Designing a minibinder against a TIGR01244 family phosphatase

A proline sits within the last helix of the target, a TIGR01244 family phosphatase from Gammaproteobacteria. Its ring offers a small nonpolar surface, with an alanine one turn before it and an arginine one turn after. Every structure and every effect on binding described here is computed, and none has been measured.

Target sequence: METFRHLTSGLAVAAQLQPADMARAAADGFTKVVNNRPDDEEAGQPHSSVMRDAAEAAGLEYEYLPVIAGNLTDDNVLEFDQLLRASNGPVLMFCRSGTRCTHLWALQQAWTRQQPLECIVAAAAQAGYDIQALIPRMHRR

Starting binder: QIESEDDEIIVFIYIDVIKHMYSKGVSLELIKEMIKLLILFIKTGDEKYLDEIEKKIEEYMKSFD

Here is the predicted structure of the unmutated complex.
């Protein structure tokens, strides 16, 4: 059973979910699931379409926003920012380990000046993610 | 040559990241490459050297995925 790791009161990240996790996400009050993991990254990985069907069956909105490992782009961050602005409730994001989800969130927060960089880093650390190497990119934009 | 306070702050940020990566056991070869690129940025002010450092940082971070 995957842990939902809260970065804010309205946003959490997780490692690879399974279809059965969608009912739990809905019960916890999430309204949207964002899949940041490209299809076919690992054998046995649930396809995005399977995850979408499970999310929608649980009453959740579902977005597929793949982030290539080692190539998190500025466009990924812009698309994620647009997604957040269109969201009407708590959001759950997942990838393989939750790391790409956390980086995407951290860059969105930093580039839209939602909070000081030290607060972003501390929230990630409290959720279990060391994003210290991301700080230069958070600062440069 | 870098001239602004913002460029000086950026240099310190990269130094802190290099120290962090060193503490995590990253190879001395990679650390030396990043330091060399940072020195080139300091001397020229050309942000292409920071872009090269960022590519190395991204490769490092991929290992945590």

The binder has 65 residues in three helices, so any higher residue number belongs to the target. Its first helix lies along target residues D130 to R140. Its third helix runs from R140 past A133 to the loop spanning A69 to L72, and its tail reaches R96 and R100. Each round makes replacements in the baseline, the best binder so far.

Problem 1. What happens with V17W in the first helix and D51Y in the third?

Solution. The variant comes out far behind in the prediction, and no reliable bound arrangement emerges. In the baseline, V17 rests against the target's A133 and P136, while D51 forms a salt bridge with R140. Tryptophan may be too large for the valine's place, and tyrosine cannot supply the aspartate's charge. Either could be responsible, so the starting design stays.

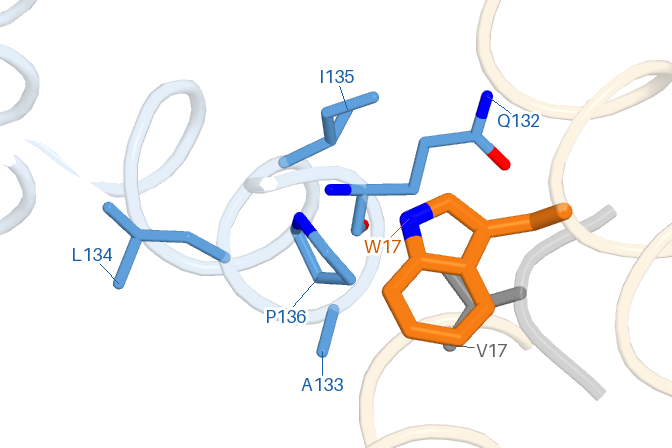
V17W near target residues A133 and P136, with the old side chain in gray, the new one in orange and the target's residues in blue. Throughout, dashed lines are the polar contacts of just the one model drawn; the text counts only contacts that most of the models share.

Problem 2. How does the binder fare with E47S and M61K, both in the third helix?

Solution. Predicted binding is greatly reduced, and the pair is dropped. The binder settles in a different position, with S47 against R113, whereas E47 pairs with R140. M61 nestles against H103, A133 and L134, but K61 finds no lasting partner. A charged lysine plausibly suits that largely nonpolar patch poorly, though the lost salt bridge may also count.

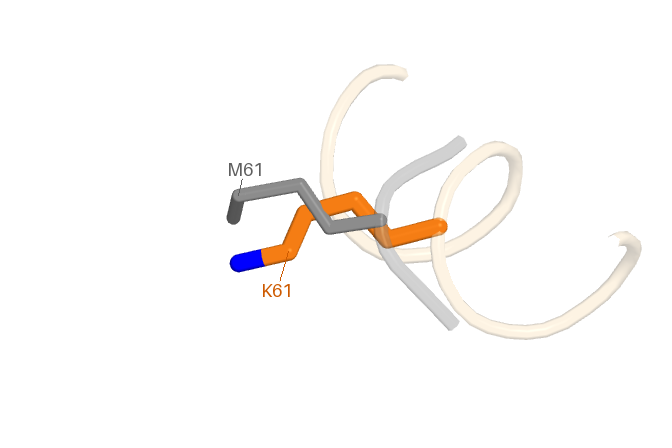
M61K, with the old binder laid onto the new pose and no target residue close enough to be drawn.

Problem 3. What follows from combining I10V, I57V, Y60R and F64Y?

Solution. This is a much poorer predicted binder, and it is set aside. V57 still meets A133, but V10 loses H139, R60 loses A133, and Y64 gives up the phenylalanine's faint touch on S97 and T99. Elsewhere, I13 leaves I135 and M61 leaves L134, while E54 gains contact with R137. Thinner nonpolar coverage of the target helix is a likely cause.

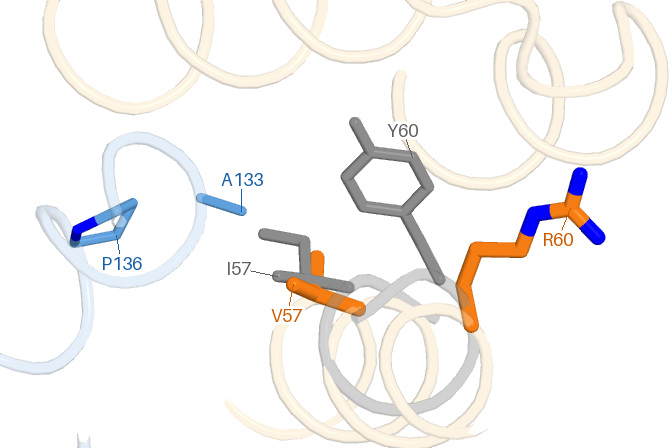
I57V and Y60R beside target residues A133 and P136.

Problem 4. What is the effect of Y14Q, E54N, F64S and D65H together?

Solution. The modelled interaction gets far weaker, leaving no dependable pose, and the baseline stands. There, Y14 covers P136 and R140, while E54 and F64 only graze the target. D65 makes a salt bridge with R100 and a backbone hydrogen bond to R96. Removing two aromatic rings and two acids beside an arginine-rich surface could hurt in several ways.

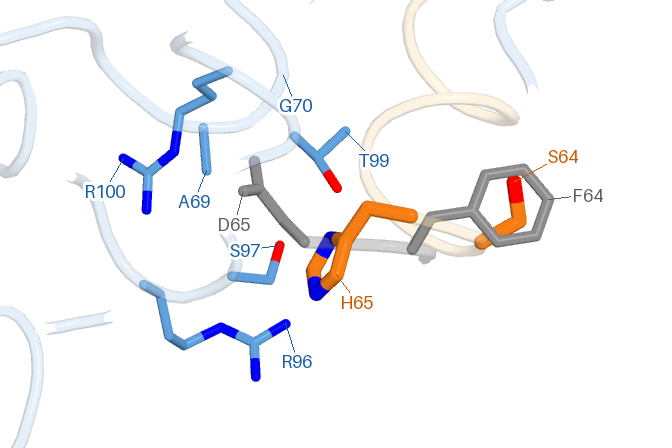
D65H and F64S, with the variant laid onto the earlier design's pose, near target residues R96, S97, T99 and R100.

Problem 5. How do V17H, L50A, I57V and Y60R work as a set?

Solution. They are predicted to be very harmful and are discarded. The variant has no trustworthy placement on the target. In the baseline, V17, I57 and Y60 all gather around A133, and L50 leans on R140. Bringing polar groups to the alanine while shortening two nonpolar side chains probably spoils that fit.

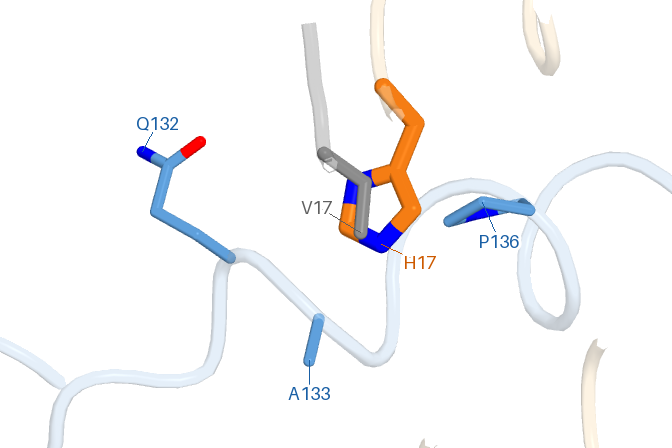
V17H beside target residues Q132, A133 and P136.

Problem 6. What does Y14H do alone?

Solution. Predicted binding is essentially unchanged, so the baseline keeps its tyrosine. The smaller histidine ring stays on P136 but no longer reaches R140. Meanwhile, E54 forms a salt bridge with that arginine, and I10 loses H139. The new charge pair may offset the lost packing.

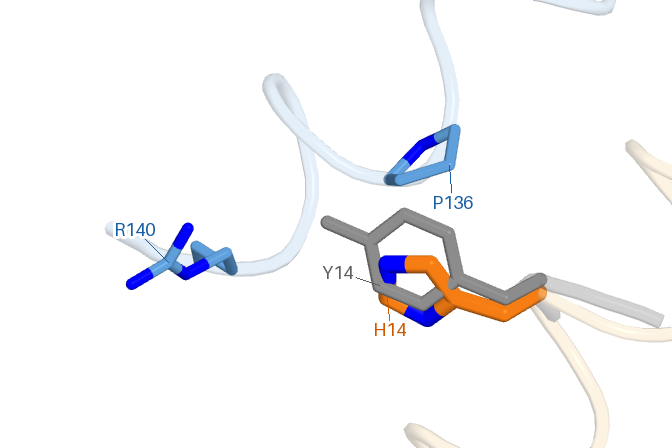
Y14H beside target residues P136 and R140.

Problem 7. What comes of M61S and K62L, neighbours late in the third helix?

Solution. The pair falls far behind in the prediction and is not kept. Serine only brushes T99, H103 and A133, where methionine lies firmly against H103, A133 and L134. L62 keeps the lysine's contacts with A69 and G70 and adds R100. E54, E58 and D65 also gain contacts, while I10 loses H139 and I13 loses I135. As in round 2, the lost methionine is a natural suspect, although neither round tests it alone.

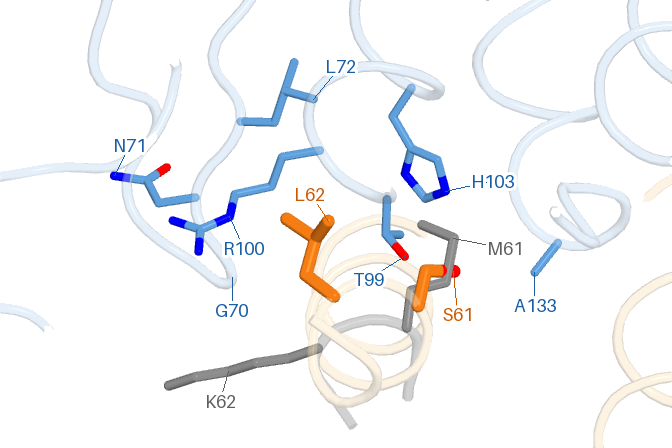
K62L and M61S among target residues G70, T99, R100, H103 and A133.

Problem 8. Where do H20Y and E47Y leave the design?

Solution. It comes out ahead in the prediction, and both replacements enter the baseline. Like histidine, Y20 hydrogen-bonds to D130 and lies against Q132. Y47 only skims R140, so the glutamate's salt bridge is gone, as are the contacts of I10 with H139, I13 with I135 and L50 with R140. These losses do not explain the gain. Tyrosine may fit better beside D130, but all the pair establishes is that the E47 salt bridge is dispensable here.

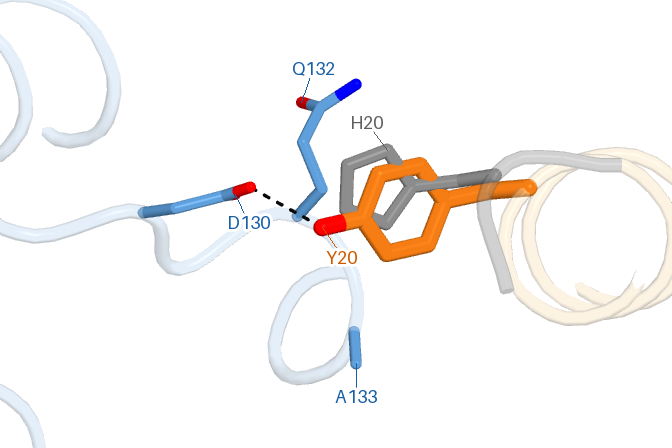
H20Y beside target residues D130, Q132 and A133.

Problem 9. What does Y14L do alone?

Solution. The modelled interaction gets weaker, and Y14 stays. Leucine holds on to P136 but loses R140, and the design slips even though I13 regains I135 and both L50 and E54 settle against R140. Histidine loses the same contact in round 6 without penalty, albeit in an earlier baseline. This suggests that a flat ring with a polar edge suits this spot better than a branched hydrocarbon.

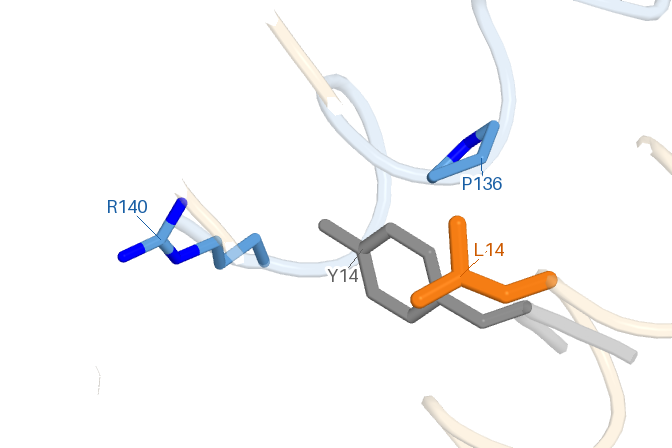
Y14L beside target residues P136 and R140.

Problem 10. What happens when E54D shortens an acid in the third helix?

Solution. The replacement is predicted to be harmless but brings no clear benefit, so E54 remains. Glutamate rests against R137, whereas aspartate forms a salt bridge with R140. Trading one arginine for the other appears to be an even exchange.

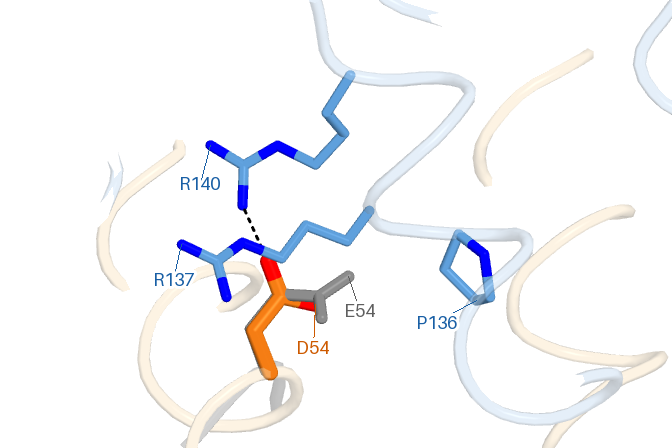
E54D beside target residues P136, R137 and R140.

Problem 11. How does the binder respond to V17T?

Solution. Predicted binding is improved, and T17 is carried forward. Threonine has nearly the shape of valine, with a hydroxyl in place of one methyl, and it keeps both A133 and P136. L50 also returns to R140. No new hydrogen bond to the target appears, so the gain may come from a subtle adjustment in fit. The larger tryptophan and histidine, tried only alongside other replacements, are consistent with space being tight here.

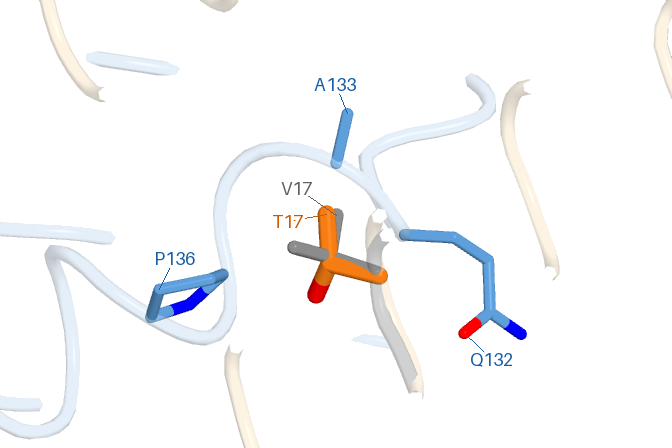
V17T beside target residues Q132, A133 and P136.

Problem 12. What results from I10L, Y14K, Y20F and E58L?

Solution. The result is a far poorer predicted binder with no credible docked position, and the baseline holds. In that baseline, I10 now touches R140, and E58 bonds to the backbone of N71 and L72 while pairing with R137. Leucine at 58 can make none of these polar links. Phenylalanine lacks the hydroxyl that Y20 can offer D130, and K14 would bring positive charge toward R140. Any of these could contribute.

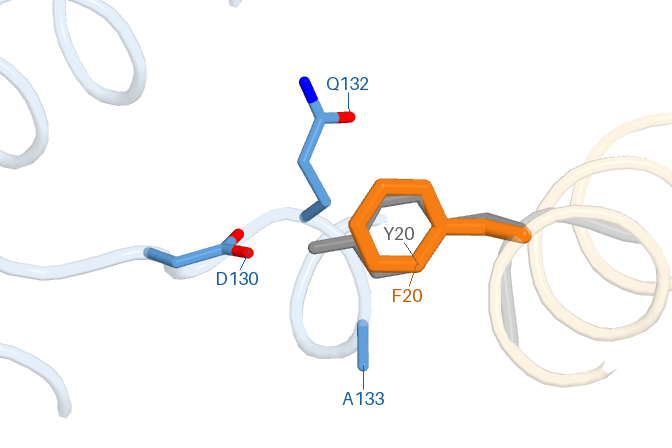
Y20F, with the variant laid onto the earlier design's pose, near target residues D130, Q132 and A133.

Problem 13. What results from E8I, I10L, E29D and E58Q?

Solution. Together they are predicted to be helpful, and all four join the baseline. Positions 8 and 29, in the first and second helices, have no stable contact with the target before or after. L10 touches R140 as isoleucine does. Q58 gives up the R137 salt bridge but still lies against G70 and N71 and hydrogen-bonds to the backbone of N71 and L72. Set beside round 12, this hints that hydrogen bonding matters more than charge at 58. The contacts do not reveal which replacement brings the gain.

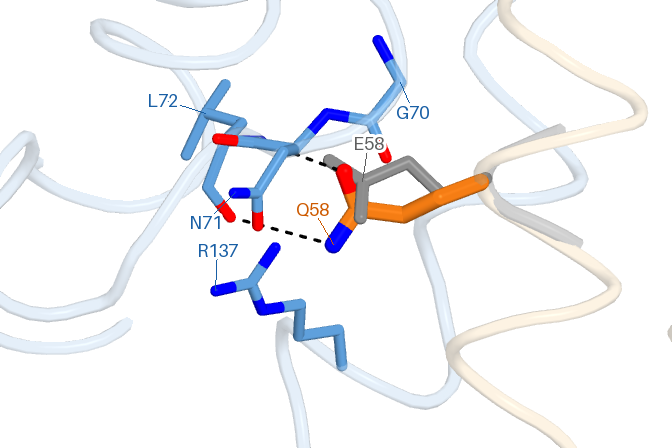
E58Q beside target residues G70, N71, L72 and R137.

Problem 14. How does the design fare with I13V, I57T, Y60F and K62M?

Solution. Predicted binding is reduced, so none is adopted. V13 keeps I135, P136 and H139, and F60 keeps A133, but T57 makes only glancing contact with that alanine. M62 retains A69 while trading G70 for T99 and R100. F64 loses a backbone hydrogen bond to T99, and D65 no longer lies against R100, although E54 gains a salt bridge with R137. Looser packing at A133 or a disturbed tail could explain the decline.

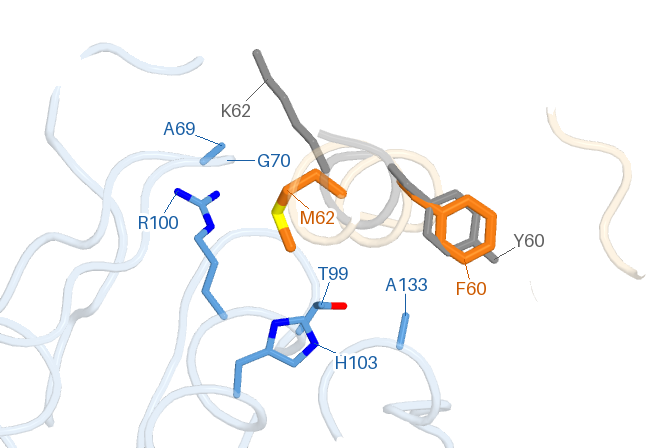
K62M and Y60F among target residues A69, G70, T99, R100 and A133.

Problem 15. What is the effect of Y20T with I57E?

Solution. The modelled interaction gets much weaker, and the baseline is retained. The short T20 loses the hydrogen bond to D130 and scarcely reaches Q132. E57 puts a charge near the nonpolar A133 and P136 and hardly engages either. L10 and Y14 also leave R140, and I13 leaves I135. New salt bridges, from K24 to D130 and from E54 to R137 and R140, apparently cannot make up for the lost fit.

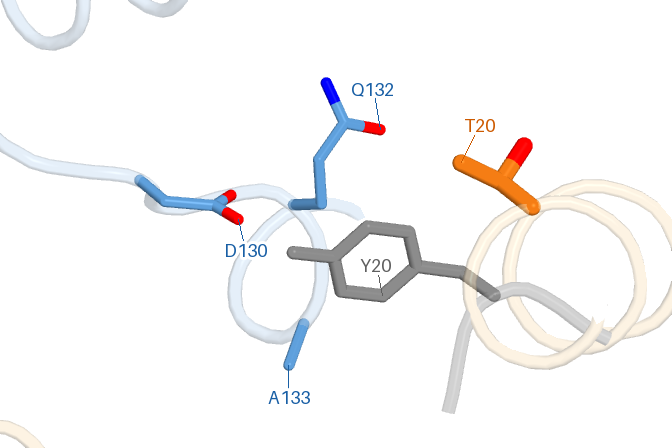
Y20T beside target residues D130, Q132 and A133.

Problem 16. What do D51Q and F64H do together?

Solution. The variant comes out far behind in the prediction and is not taken up. Neutral Q51 loses the salt bridge and has only marginal contact with R140. H64 just grazes T99, without the backbone hydrogen bond that F64 makes. Since any residue here has the same backbone atoms, the phenyl ring may help by positioning the end of the helix. The two losses cannot be separated.

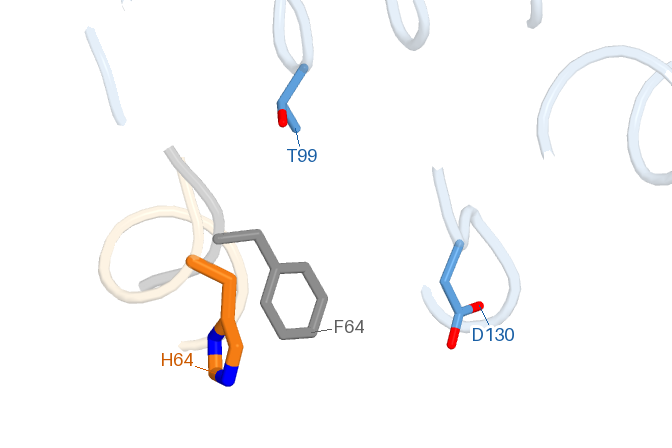
F64H near target residues T99 and D130.

The best design overall comes from round 13 and carries E8I, I10L, V17T, H20Y, E29D, E47Y and E58Q. It is a far better predicted binder than the start, and its interface is modelled with confidence.

Final binder: QIESEDDIILVFIYIDTIKYMYSKGVSLDLIKEMIKLLILFIKTGDYKYLDEIEKKIQEYMKSFD

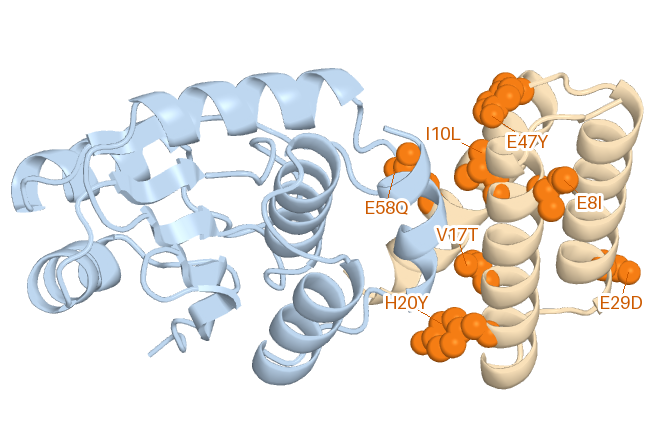
The whole final complex, with the target in pale blue, the binder in pale orange and the side chains that differ from the start as orange spheres.

The predictions favor close, largely nonpolar coverage of the target's last helix. Binder I13 covers I135, P136 and H139, while I57 and Y60 flank A133 and M61 reaches H103, A133 and L134. Position 17 favors a small branched residue, with threonine ahead of valine. Position 14 favors tyrosine or histidine over leucine against P136.

Around this patch, the predictions favor well-placed polar partners: tyrosine at 20 for D130, and glutamine or glutamate at 58 for the backbone of N71 and L72. The best design also keeps acids at 51 and 65 for R140 and R100, and phenylalanine at 64 beside T99. These preferences are less certain, because they come from combined replacements.

The same caution applies to the features to avoid: bulk at 17, charged or small polar side chains at 57 and 61, arginine at 60, and loss of hydrogen bonding at 20 and 58. Extra salt bridges do not reliably improve predicted binding, so preserving the fit around A133 and P136 comes first.